Biochemist: Our target is the mRNA interferase RelE/StbE from an archaeon, and the sequence here may be only one domain of it. Toxins of the RelE family shut down translation by cutting messenger RNA. The binder is a nanobody, and in both chains residues are numbered sequentially along the sequence shown.

Target: MSYSLFISSECKKEIKKLTRKNVQLENILEKKIKDILENPTRFKPLRNELAGHYRVHIMTSFVLIFTVDLEERTVSLVHFSHHDDAYKR

Starting nanobody: QVQLVESGGGLVQAGDSLRLSCAASGLTFDDYGVGWFRQAPGREREFVASILTESSYIYGTDSVKGRFAISRDNAKNTMYLQMNSLKPEDTAVYYCAAQDQNRYRRRKTYWGQGTQVTVSS

Backbone model:
């Protein structure tokens, strides 16, 4: 595991809200984060106003947004939301 | 100016516990992405742990799962890493780090100087 993880305070609040009383979602999210840290660039980047950001679906209903800094080898979790809310920005 | 200072490292034997501290100035941990990291000689720096929720955290390897716990004291602006059941493979320089969350600029990561933990068998 070669990438460092940072989670923004906003993203922590979103994760707390959405995983409250949903242990399955929390477990799946945790596992997906570990997968991201192993090889973050295998995910497709977003375009346009979200250039430099990456998106991963979690169960069919949720989206995790993150950025990758290749030089510093860091992954930063930026946003976690229900699918319908993620595209509203 | 942002400064992070780790402390609490030392030489211990396998099975011992240590608690590392990271005191911050020039930032509050609530406003930054934070975590603990370590680097053993000849190896890349690796992620150790960060808080995911109030009741859970993400750790970088299964070998620290259940043995290490992260916490913080906002009144002292200090983050902690409790390390239990230490093993020789936990020997490393341990760092805390804080990442600026300003999305309008490149994110900057602030690193402490590191504190050495040596676990002899």
């Amino acid at each position: 595991m070669s990438y460092s993880l940072f989670i923004s305070s906003e993203c922590k609040k979103e994760i707390k809200k959405l995983t409250r009383k949903n242990v399955q979602l929390e477990n799946i999210l945790e596992k997906k984060i570990k997968d991201i840290l192993e090889n973050p660039t295998r995910f497709k980047p977003l375009r346009n106003e979200l250039a430099g950001h990456y998106r991963v679906h979690i169960m069919t209903s949720f989206v995790l947004i993150f950025t990758v800094d290749l030089e510093e080898r860091t992954v930063s979790l930026v946003h976690f939301s229900h699918h319908d809310d993620a595209y509203k920005r | 100016q942002v400064q992070l200072v780790e402390s609490g490292g030392g030489l211990v034997q396998a099975g011992d516990s240590l608690r590392l501290s990271c005191a911050a100035s020039g930032l509050t941990f609530d406003d930054y992405g934070v975590g603990w990291f370590r680097q053993a000689p000849g190896r890349e720096r690796e992620f150790v742990a960060s808080i995911l929720t109030e009741s859970s955290y993400i750790y970088g390897t299964d070998s620290v799962k259940g043995r290490f716990a992260i916490s913080r004291d906002n009144a002292k602006n200090t983050m902690y890493l409790q390390m239990n059941s230490l093993k020789p493979e936990d020997t490393a320089v341990y760092y805390c780090a804080a990442q600026d969350q300003n999305r309008y600029r490149r994110r900057k990561t602030y690193w402490g100087q590191g504190t050495q933990v040596t676990v002899s068998s």

What does the site look like?

Structural biologist: It combines helices and strands. The target's Ser4, Leu5, Phe6 and Ile7 form a largely greasy strand, with Thr74 and Ser76 on strands nearby. One helix offers Ser9, Lys12, Ile15 and Lys16; another offers Glu26, Glu30, Ile33 and Lys34. A binder therefore meets oily surface bordered by charges of both signs. All the structures and binding effects we discuss are computed predictions; nothing here has been measured at the bench.

Biochemist: And how does the starting nanobody sit on it?

Structural biologist: In the model, its Phe37, Phe47 and Ile58 cover the greasy strand, with Ile58 also reaching the target's Glu30 and Ile33. Leu52 rests against Ile15. Glu54 pairs with Lys16 and Asp62 with Lys34, while Thr53 and Ser56 hydrogen-bond to Glu26. From CDR3, Gln99 lies on Phe6 and hydrogen-bonds to Ser76. One awkward spot is Arg72, which sits near the target's Lys12, positive beside positive.

Biochemist: The first round joins a CDR1 mutation to a CDR3 mutation: Gly33→Val plus Arg106→Glu. What happens?

Structural biologist: The pair is predicted to bind worse, so the starting design remains the running best. Gly33 lightly brushes the target's Phe6 and Ile7, whereas Arg106 has no lasting partner. With both changes, the model can't settle on a trustworthy placement. Valine's extra bulk beside the strand may be a problem, but the mutations came together, so neither can be blamed alone.

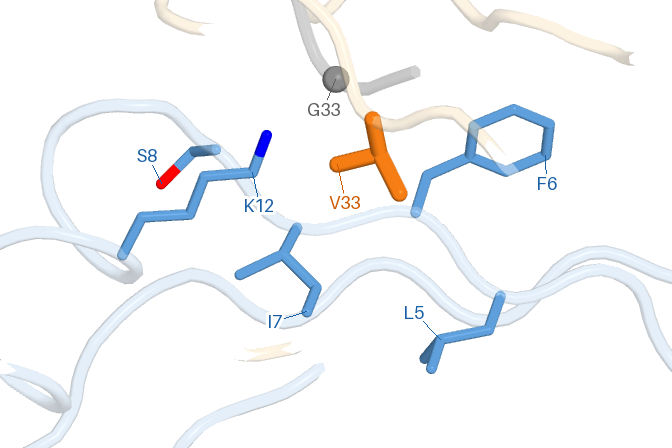
Close-up of Gly33→Val near the target's Leu5, Phe6, Ile7, Ser8 and Lys12, with the old side chain gray, the new one orange and the target's residues blue. These views use one predicted model apiece and draw its polar contacts as dashes; the text goes by what most predictions agree on, which may be fewer bonds.

Biochemist: Now a smaller change at the same glycine, with one in CDR2: Gly33→Ala plus Leu52→Ile.

Structural biologist: This pair also comes out behind in the prediction, and the starting design stays in place. Leu52 had been resting against the target's Ile15, and Gly33 had only its light touch on Phe6 and Ile7. Again no reliable placement emerges. Isoleucine is as greasy as leucine, so lost oiliness isn't an obvious explanation, and the contacts don't say which mutation matters.

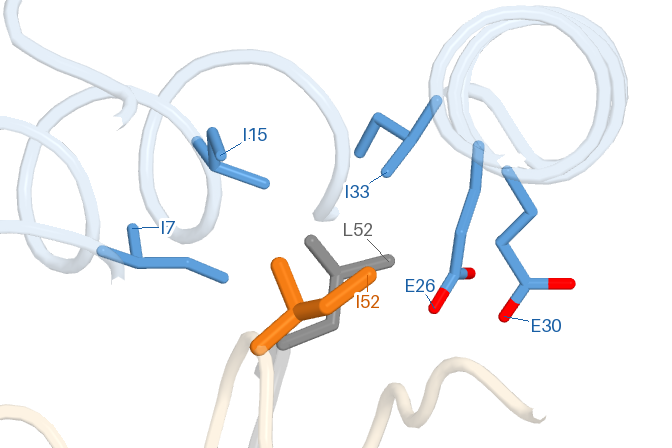
Close-up of Leu52→Ile near the target's Ile7, Ile15, Glu26, Glu30 and Ile33.

Biochemist: Next is a single CDR3 mutation, Arg107→Gln. Does removing that positive charge matter?

Structural biologist: Hardly: predicted affinity stays about the same, and the mutation isn't carried forward. Arg107 lies against the target's Ser76, while Gln107 only grazes it. Elsewhere, the binder's Glu44 picks up a salt bridge with the target's Arg73, and Thr53 moves against Ile15. Those gains may offset the weaker contact at Ser76, though that is only an inference.

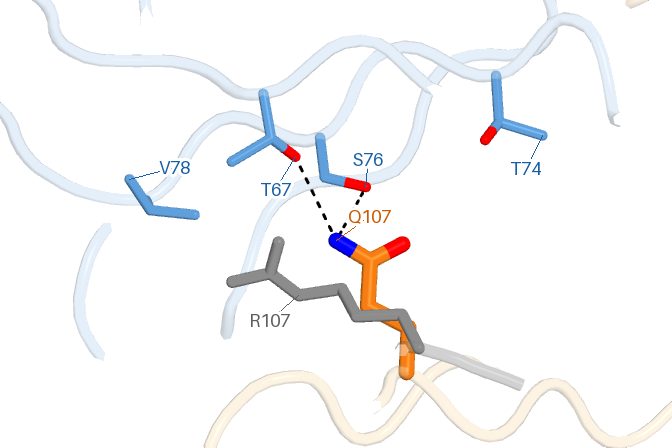
Close-up of Arg107→Gln near the target's Thr67, Thr74, Ser76 and Val78.

Biochemist: Staying in CDR3, the next round makes Gln101→Glu, again from the starting design.

Structural biologist: This mutation is predicted to strengthen binding, and it becomes the running best. Gln101 lies against the target's Ser8. Glu101 covers Ser8 and Ser9, and hydrogen-bonds to both the backbone and the side chain of Ser9. A negatively charged acceptor plausibly suits this serine-rich spot. The binder's Arg106 also gains a salt bridge with Asp69, and Thr53 now meets Ile15 and Lys16, although Arg107 loses its contact with Ser76.

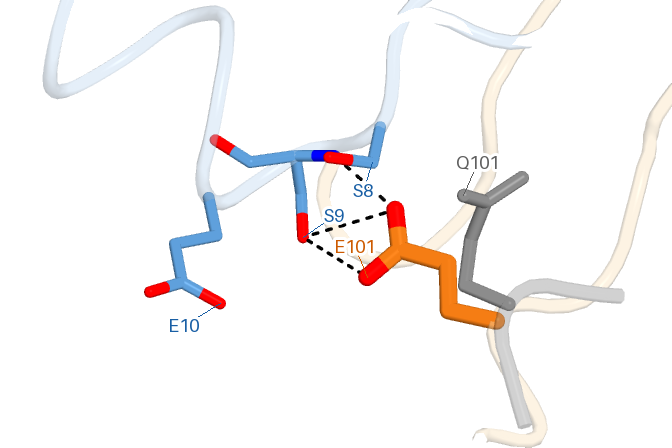
Close-up of Gln101→Glu near the target's Ser8, Ser9 and Glu10.

Biochemist: With Glu101 kept, we return to CDR2 for Tyr59→Phe, which removes just a hydroxyl.

Structural biologist: The variant is predicted to bind worse, so Tyr59 stays. The local contacts don't explain why, since tyrosine and phenylalanine both make only a glancing contact with the target's Lys34. Farther away, the Arg106 salt bridge with Asp69 disappears, while Asp30 gains a hydrogen bond from its backbone to Ser9. The lost bridge could contribute, but that is a guess.

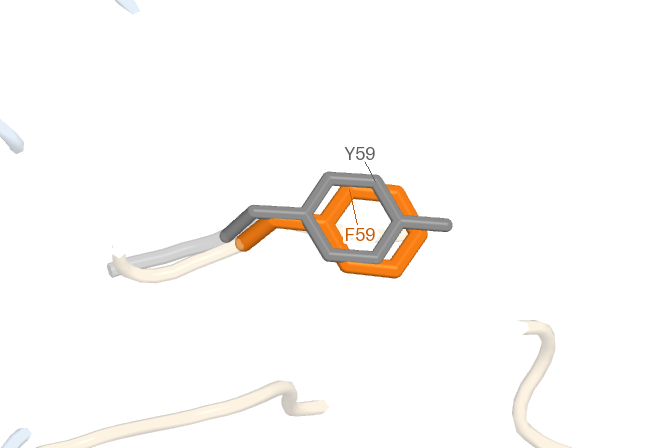
Close-up of Tyr59→Phe, where no target residue is close enough to be drawn.

Biochemist: Another pair follows, spanning CDR1 and CDR3: Asp31→His plus Gln99→Leu.

Structural biologist: Predicted affinity falls sharply, and neither mutation is kept. Asp31 makes slight contact with the target's Ser9. Gln99 does more, lying on Phe6 and hydrogen-bonding to Ser76. The variant has no dependable placement. Histidine gives up aspartate's negative charge and leucine gives up glutamine's polarity, but this round can't show which loss counts.

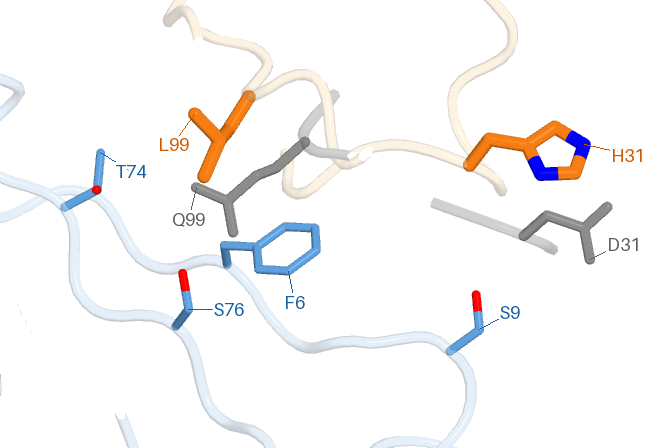
Close-up of Gln99→Leu and Asp31→His near the target's Phe6, Ser9, Thr74 and Ser76.

Biochemist: Here is a subtler one in CDR2: Glu54→Asp, with the same charge on a shorter side chain.

Structural biologist: Even so, it comes out behind in the prediction, and Glu54 remains. Both side chains lie against the target's Lys16 and form a salt bridge with it, so the contact types don't separate them. Aspartate's shorter reach may make the pairing less comfortable. That would suggest length matters here as well as charge.

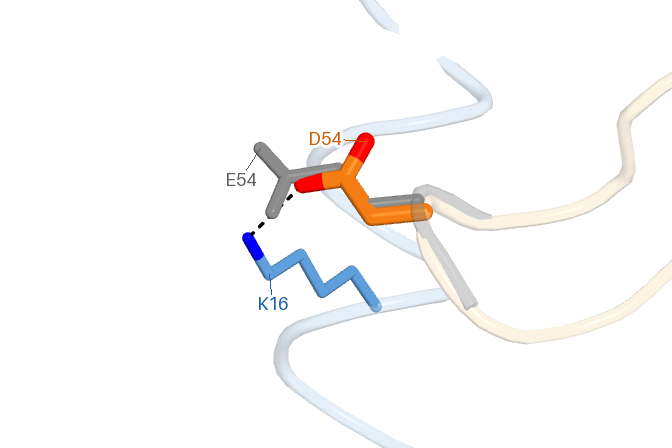
Close-up of Glu54→Asp near the target's Lys16.

Biochemist: Also in CDR2, what does Ile58→Arg do?

Structural biologist: It is predicted to weaken binding by a large margin, so Ile58 stays. In the running best, Ile58 nestles against the target's Leu5, Glu30 and Ile33. With arginine there, the model no longer finds a placement it trusts. The likely reason is that a long, charged side chain poorly replaces a compact greasy one beside Leu5 and Ile33, even with the acidic Glu30 close by.

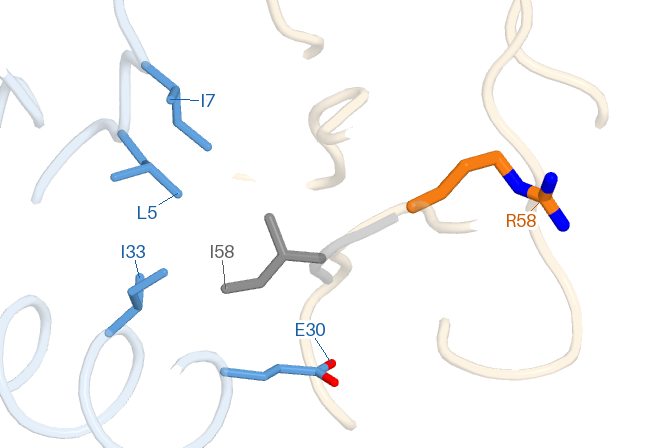
Close-up of Ile58→Arg, with the variant laid onto the earlier design's pose, near the target's Leu5, Ile7, Glu30 and Ile33.

Biochemist: Position 99 comes up again, this time alone and on the running best: Gln99→Tyr.

Structural biologist: Gln99→Tyr is predicted to bind better, and it joins Glu101 in the running best. Gln99 covered the target's Phe6 and hydrogen-bonded to Ser76. Tyr99 gives up that hydrogen bond but spreads over Phe6 and Ile7. A large aromatic side chain that keeps a polar hydroxyl plausibly suits this mostly greasy patch with polar neighbors.

The whole pose shifts too. The binder's Phe47 now meets Ser4 rather than Leu37, Leu52 reaches Ile33, and Thr53 trades Ile15 for a hydrogen bond to Glu26. Phe37 leaves Ser4. The benefit may therefore not come from residue 99's own contacts alone.

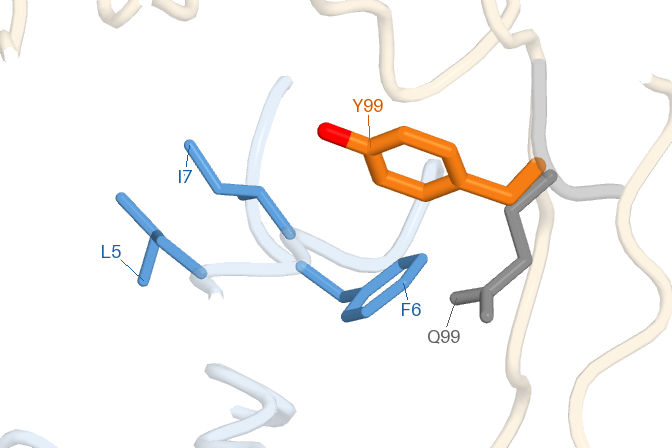
Close-up of Gln99→Tyr, with the old binder laid onto the new pose, near the target's Leu5, Phe6 and Ile7.

Biochemist: Now to CDR1, with Tyr32→Trp on that background.

Structural biologist: Predicted affinity drops a long way, and Tyr32 is retained. Its listed contact is a hydrogen bond from its backbone to the target's Lys12. Changing the side chain needn't remove such a bond, yet the variant has no reliable placement. The contacts don't explain the size of the drop.

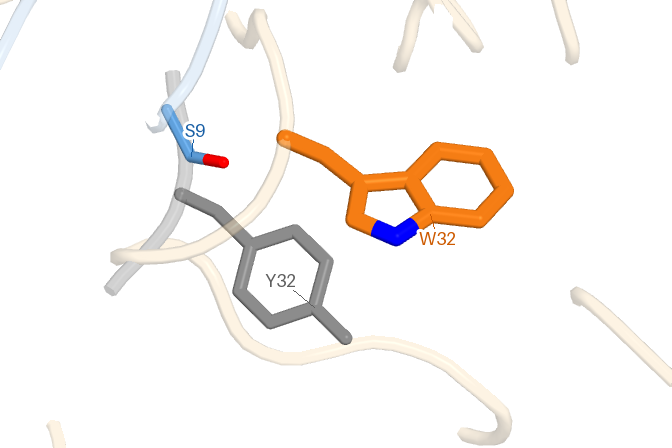
Close-up of Tyr32→Trp near the target's Ser9.

Biochemist: Arg107 returns as well, now as Arg107→Leu. What does a greasy side chain do there?

Structural biologist: It is predicted to bind worse, so the arginine stays. In this pose Arg107 lies on the target's Phe6 and hydrogen-bonds to Ser76. Leu107 keeps the first contact but can't form the second, because its side chain has no polar group. That is a plausible cause, and it fits the earlier glutamine result, where a polar side chain left predicted affinity about level. The binder's Asp100 also loses a hydrogen bond to the backbone of Ser9.

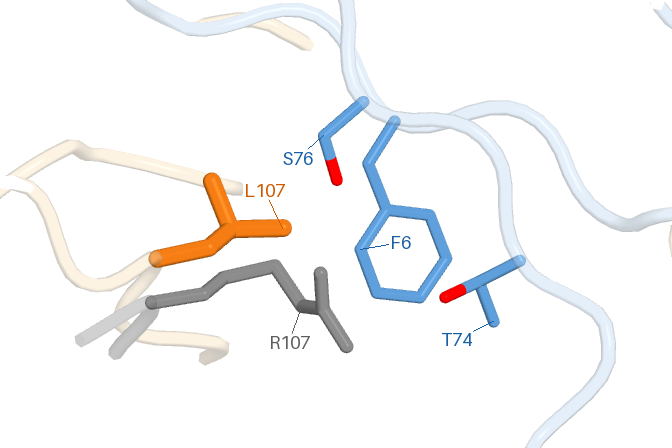
Close-up of Arg107→Leu near the target's Phe6, Thr74 and Ser76.

Biochemist: The next round puts two prolines into CDR3: Arg103→Pro plus Arg106→Pro.

Structural biologist: Together they are predicted to weaken binding greatly, and both arginines remain. Neither arginine holds a lasting contact with the target in the running best, so lost contacts don't account for the drop. Proline is unusually rigid and may disturb the loop that presents Tyr99 and Glu101. The model gives no trustworthy placement, and the round can't divide the effect between the prolines.

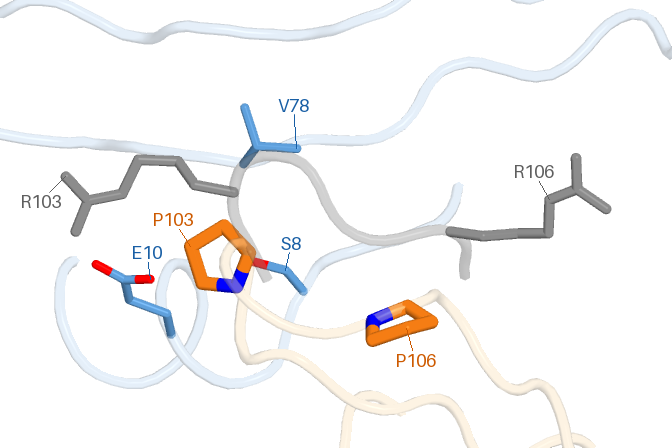
Close-up of Arg103→Pro and Arg106→Pro, with the variant laid onto the earlier design's pose, near the target's Ser8, Glu10 and Val78.

Biochemist: Then a direct test of the new tyrosine: Tyr99→Phe. Is the ring enough by itself?

Structural biologist: Apparently not: the variant comes out far behind in the prediction, and Tyr99 stays. Phe99 still covers the target's Phe6 and Ile7, and even adds Ser76. But the pose shifts, and the binder's Asp100 loses its hydrogen bonds to the backbone and side chain of Ser9, while Phe37 regains Ser4. Only the hydroxyl was removed, so its polarity probably helps maintain the better arrangement, although the contacts don't show how.

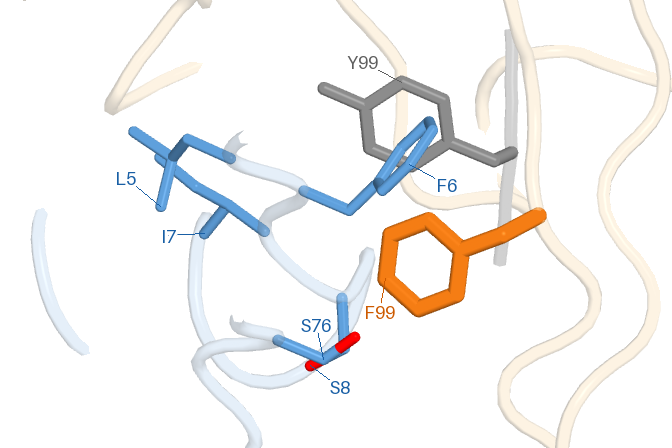
Close-up of Tyr99→Phe near the target's Leu5, Phe6, Ile7, Ser8 and Ser76.

Biochemist: What about placing a tyrosine elsewhere in CDR3, with Thr109→Tyr?

Structural biologist: That is predicted to bind much worse, so Thr109 remains. The threonine only skims the target's Phe6, and the tyrosine variant can't be placed with confidence. Tyrosine is far larger, so crowding is a reasonable inference. An aromatic side chain that suits position 99 need not suit position 109.

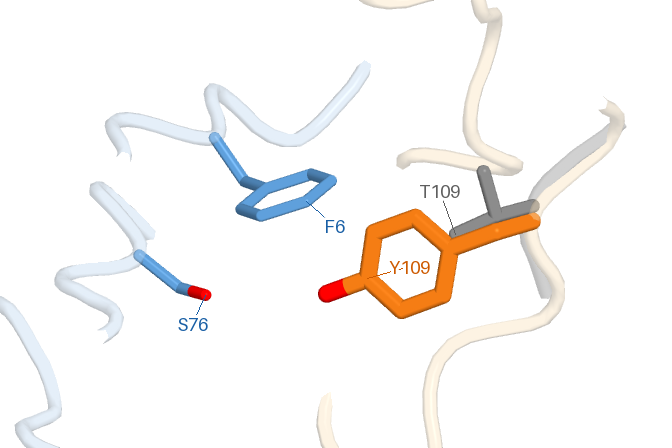
Close-up of Thr109→Tyr, with the variant laid onto the earlier design's pose, near the target's Phe6 and Ser76.

Biochemist: CDR2 has a tyrosine of its own. What does shrinking it, Tyr57→Thr, do?

Structural biologist: Very little: predicted affinity is essentially unchanged, and Tyr57 stays in the running best. Either side chain makes only slight contact with the target's Glu30, which fits a position that tolerates a change in size. Leu52 now leans against Glu30 as well, with no clear predicted benefit.

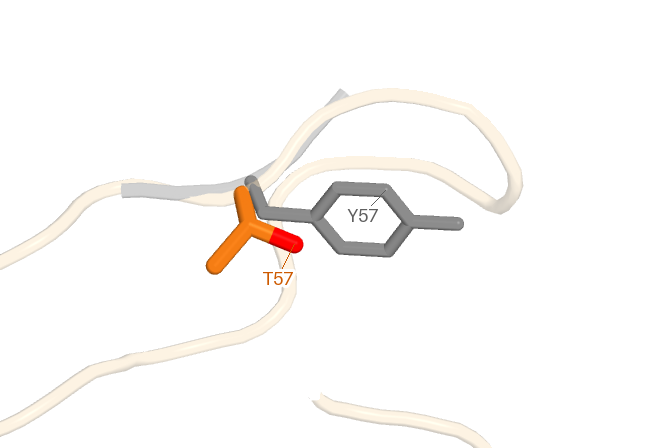
Close-up of Tyr57→Thr, where no target residue is close enough to be drawn.

Biochemist: Tryptophan at position 32 gets another try, now with a CDR1 neighbor changed: Phe29→Leu plus Tyr32→Trp.

Structural biologist: Together they are predicted to strengthen binding, and both enter the running best alongside Tyr99 and Glu101. Phe29 had a backbone hydrogen bond to the target's Lys12; Leu29 keeps only a faint contact there. Trp32 retains its own backbone hydrogen bond to Lys12, and Asp30 gains one.

Tyr32→Trp alone was predicted to be much worse, so tryptophan doesn't earn the credit by itself. The smaller Leu29 may make room for it, but Phe29→Leu was never tried alone. The gain belongs to the pair.

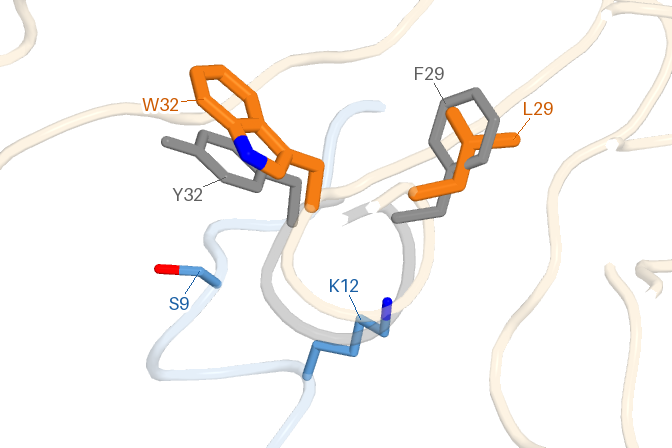
Close-up of Tyr32→Trp and Phe29→Leu near the target's Ser9 and Lys12.

Biochemist: From that design, how does Ser50→Arg in CDR2 fare?

Structural biologist: Predicted affinity falls heavily, and Ser50 is kept. The small serine sits lightly by the target's Leu5 and Ile7. Arginine brings both bulk and charge to that greasy strand, a likely mismatch, and the model finds no dependable placement.

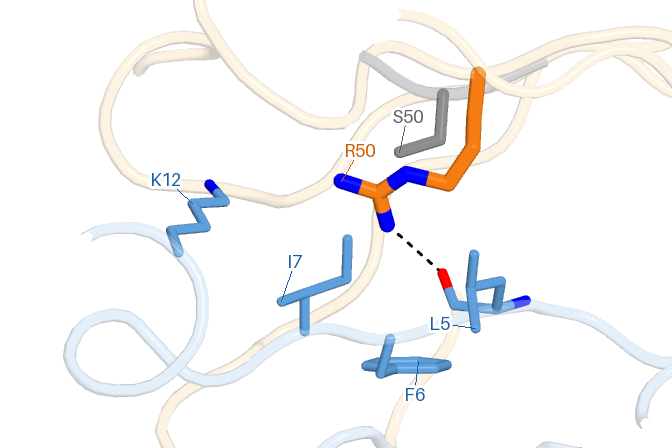
Close-up of Ser50→Arg near the target's Leu5, Phe6, Ile7 and Lys12.

Biochemist: And Arg106→Pro by itself, without the change at position 103?

Structural biologist: It is predicted to bind far worse, so Arg106 stays. This arginine has no lasting contact with the target, so proline's effect on the loop's shape is again the likelier explanation. Against this background, one proline at 106 is enough for a large predicted loss. That doesn't clear proline at 103, which was never tested separately.

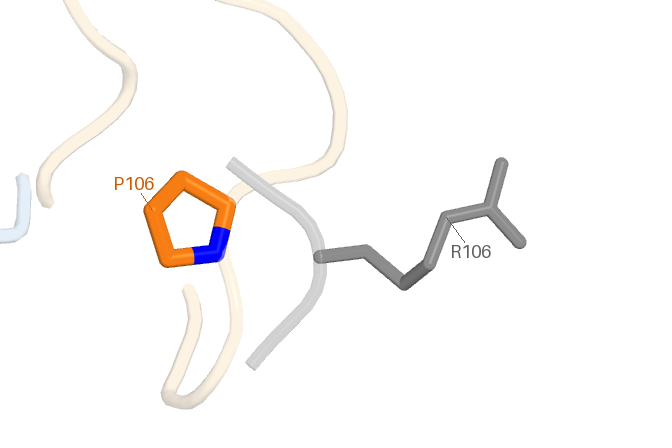
Close-up of Arg106→Pro, with the variant laid onto the earlier design's pose; no target residue is close enough to be drawn.

Biochemist: That completes the rounds. Which design is the overall best?

Structural biologist: It is the one carrying Phe29→Leu, Tyr32→Trp, Gln99→Tyr and Gln101→Glu. It is predicted to bind far better than the starting nanobody, with moderate confidence in the modelled interface.

Final nanobody: QVQLVESGGGLVQAGDSLRLSCAASGLTLDDWGVGWFRQAPGREREFVASILTESSYIYGTDSVKGRFAISRDNAKNTMYLQMNSLKPEDTAVYYCAAYDENRYRRRKTYWGQGTQVTVSS

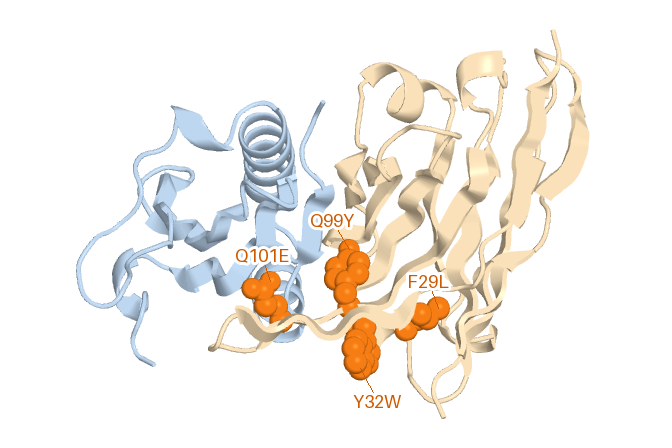
The whole final complex, with the target pale blue, the binder pale orange and the side chains that differ from the start shown as orange spheres.

Biochemist: So what does this target want from a binder?

Structural biologist: The predictions favor a greasy center with polar groups around it. Ile58 should stay compact and oily against the target's Leu5 and Ile33. Leu52 covers Ile15, Leu29 and Ile33, while Phe37 and Phe47 help cover the strand. At position 99 they favor tyrosine, with both its ring and its hydroxyl, over Phe6 and Ile7.

Around that center, they favor side chains that can hydrogen-bond. Asp100 serves Ser9, and Glu101, which first appeared beside Ser9, hydrogen-bonds to Ser76 in the final model. Arg107 also reaches Ser76; glutamine was tolerated there in the starting design, but leucine was predicted to be worse later. Thr53, Ser55 and Ser56 answer the acidic Glu26 and Glu30. Asp62 pairs with Lys34. Glutamate was preferred to aspartate at position 54, though its bridge to Lys16 isn't among the final model's main contacts.

Biochemist: And what should a designer avoid?

Structural biologist: The predictions disfavor arginine at positions 50 and 58, tyrosine at 109, and proline at 106. Enlarging Gly33 looks risky, but it was only tried alongside other mutations. In CDR1, Leu29 and Trp32 should be treated as a unit, since the tryptophan alone was predicted to do badly. Arg72 still sits near the target's Lys12, a like-charge contact that no round addressed.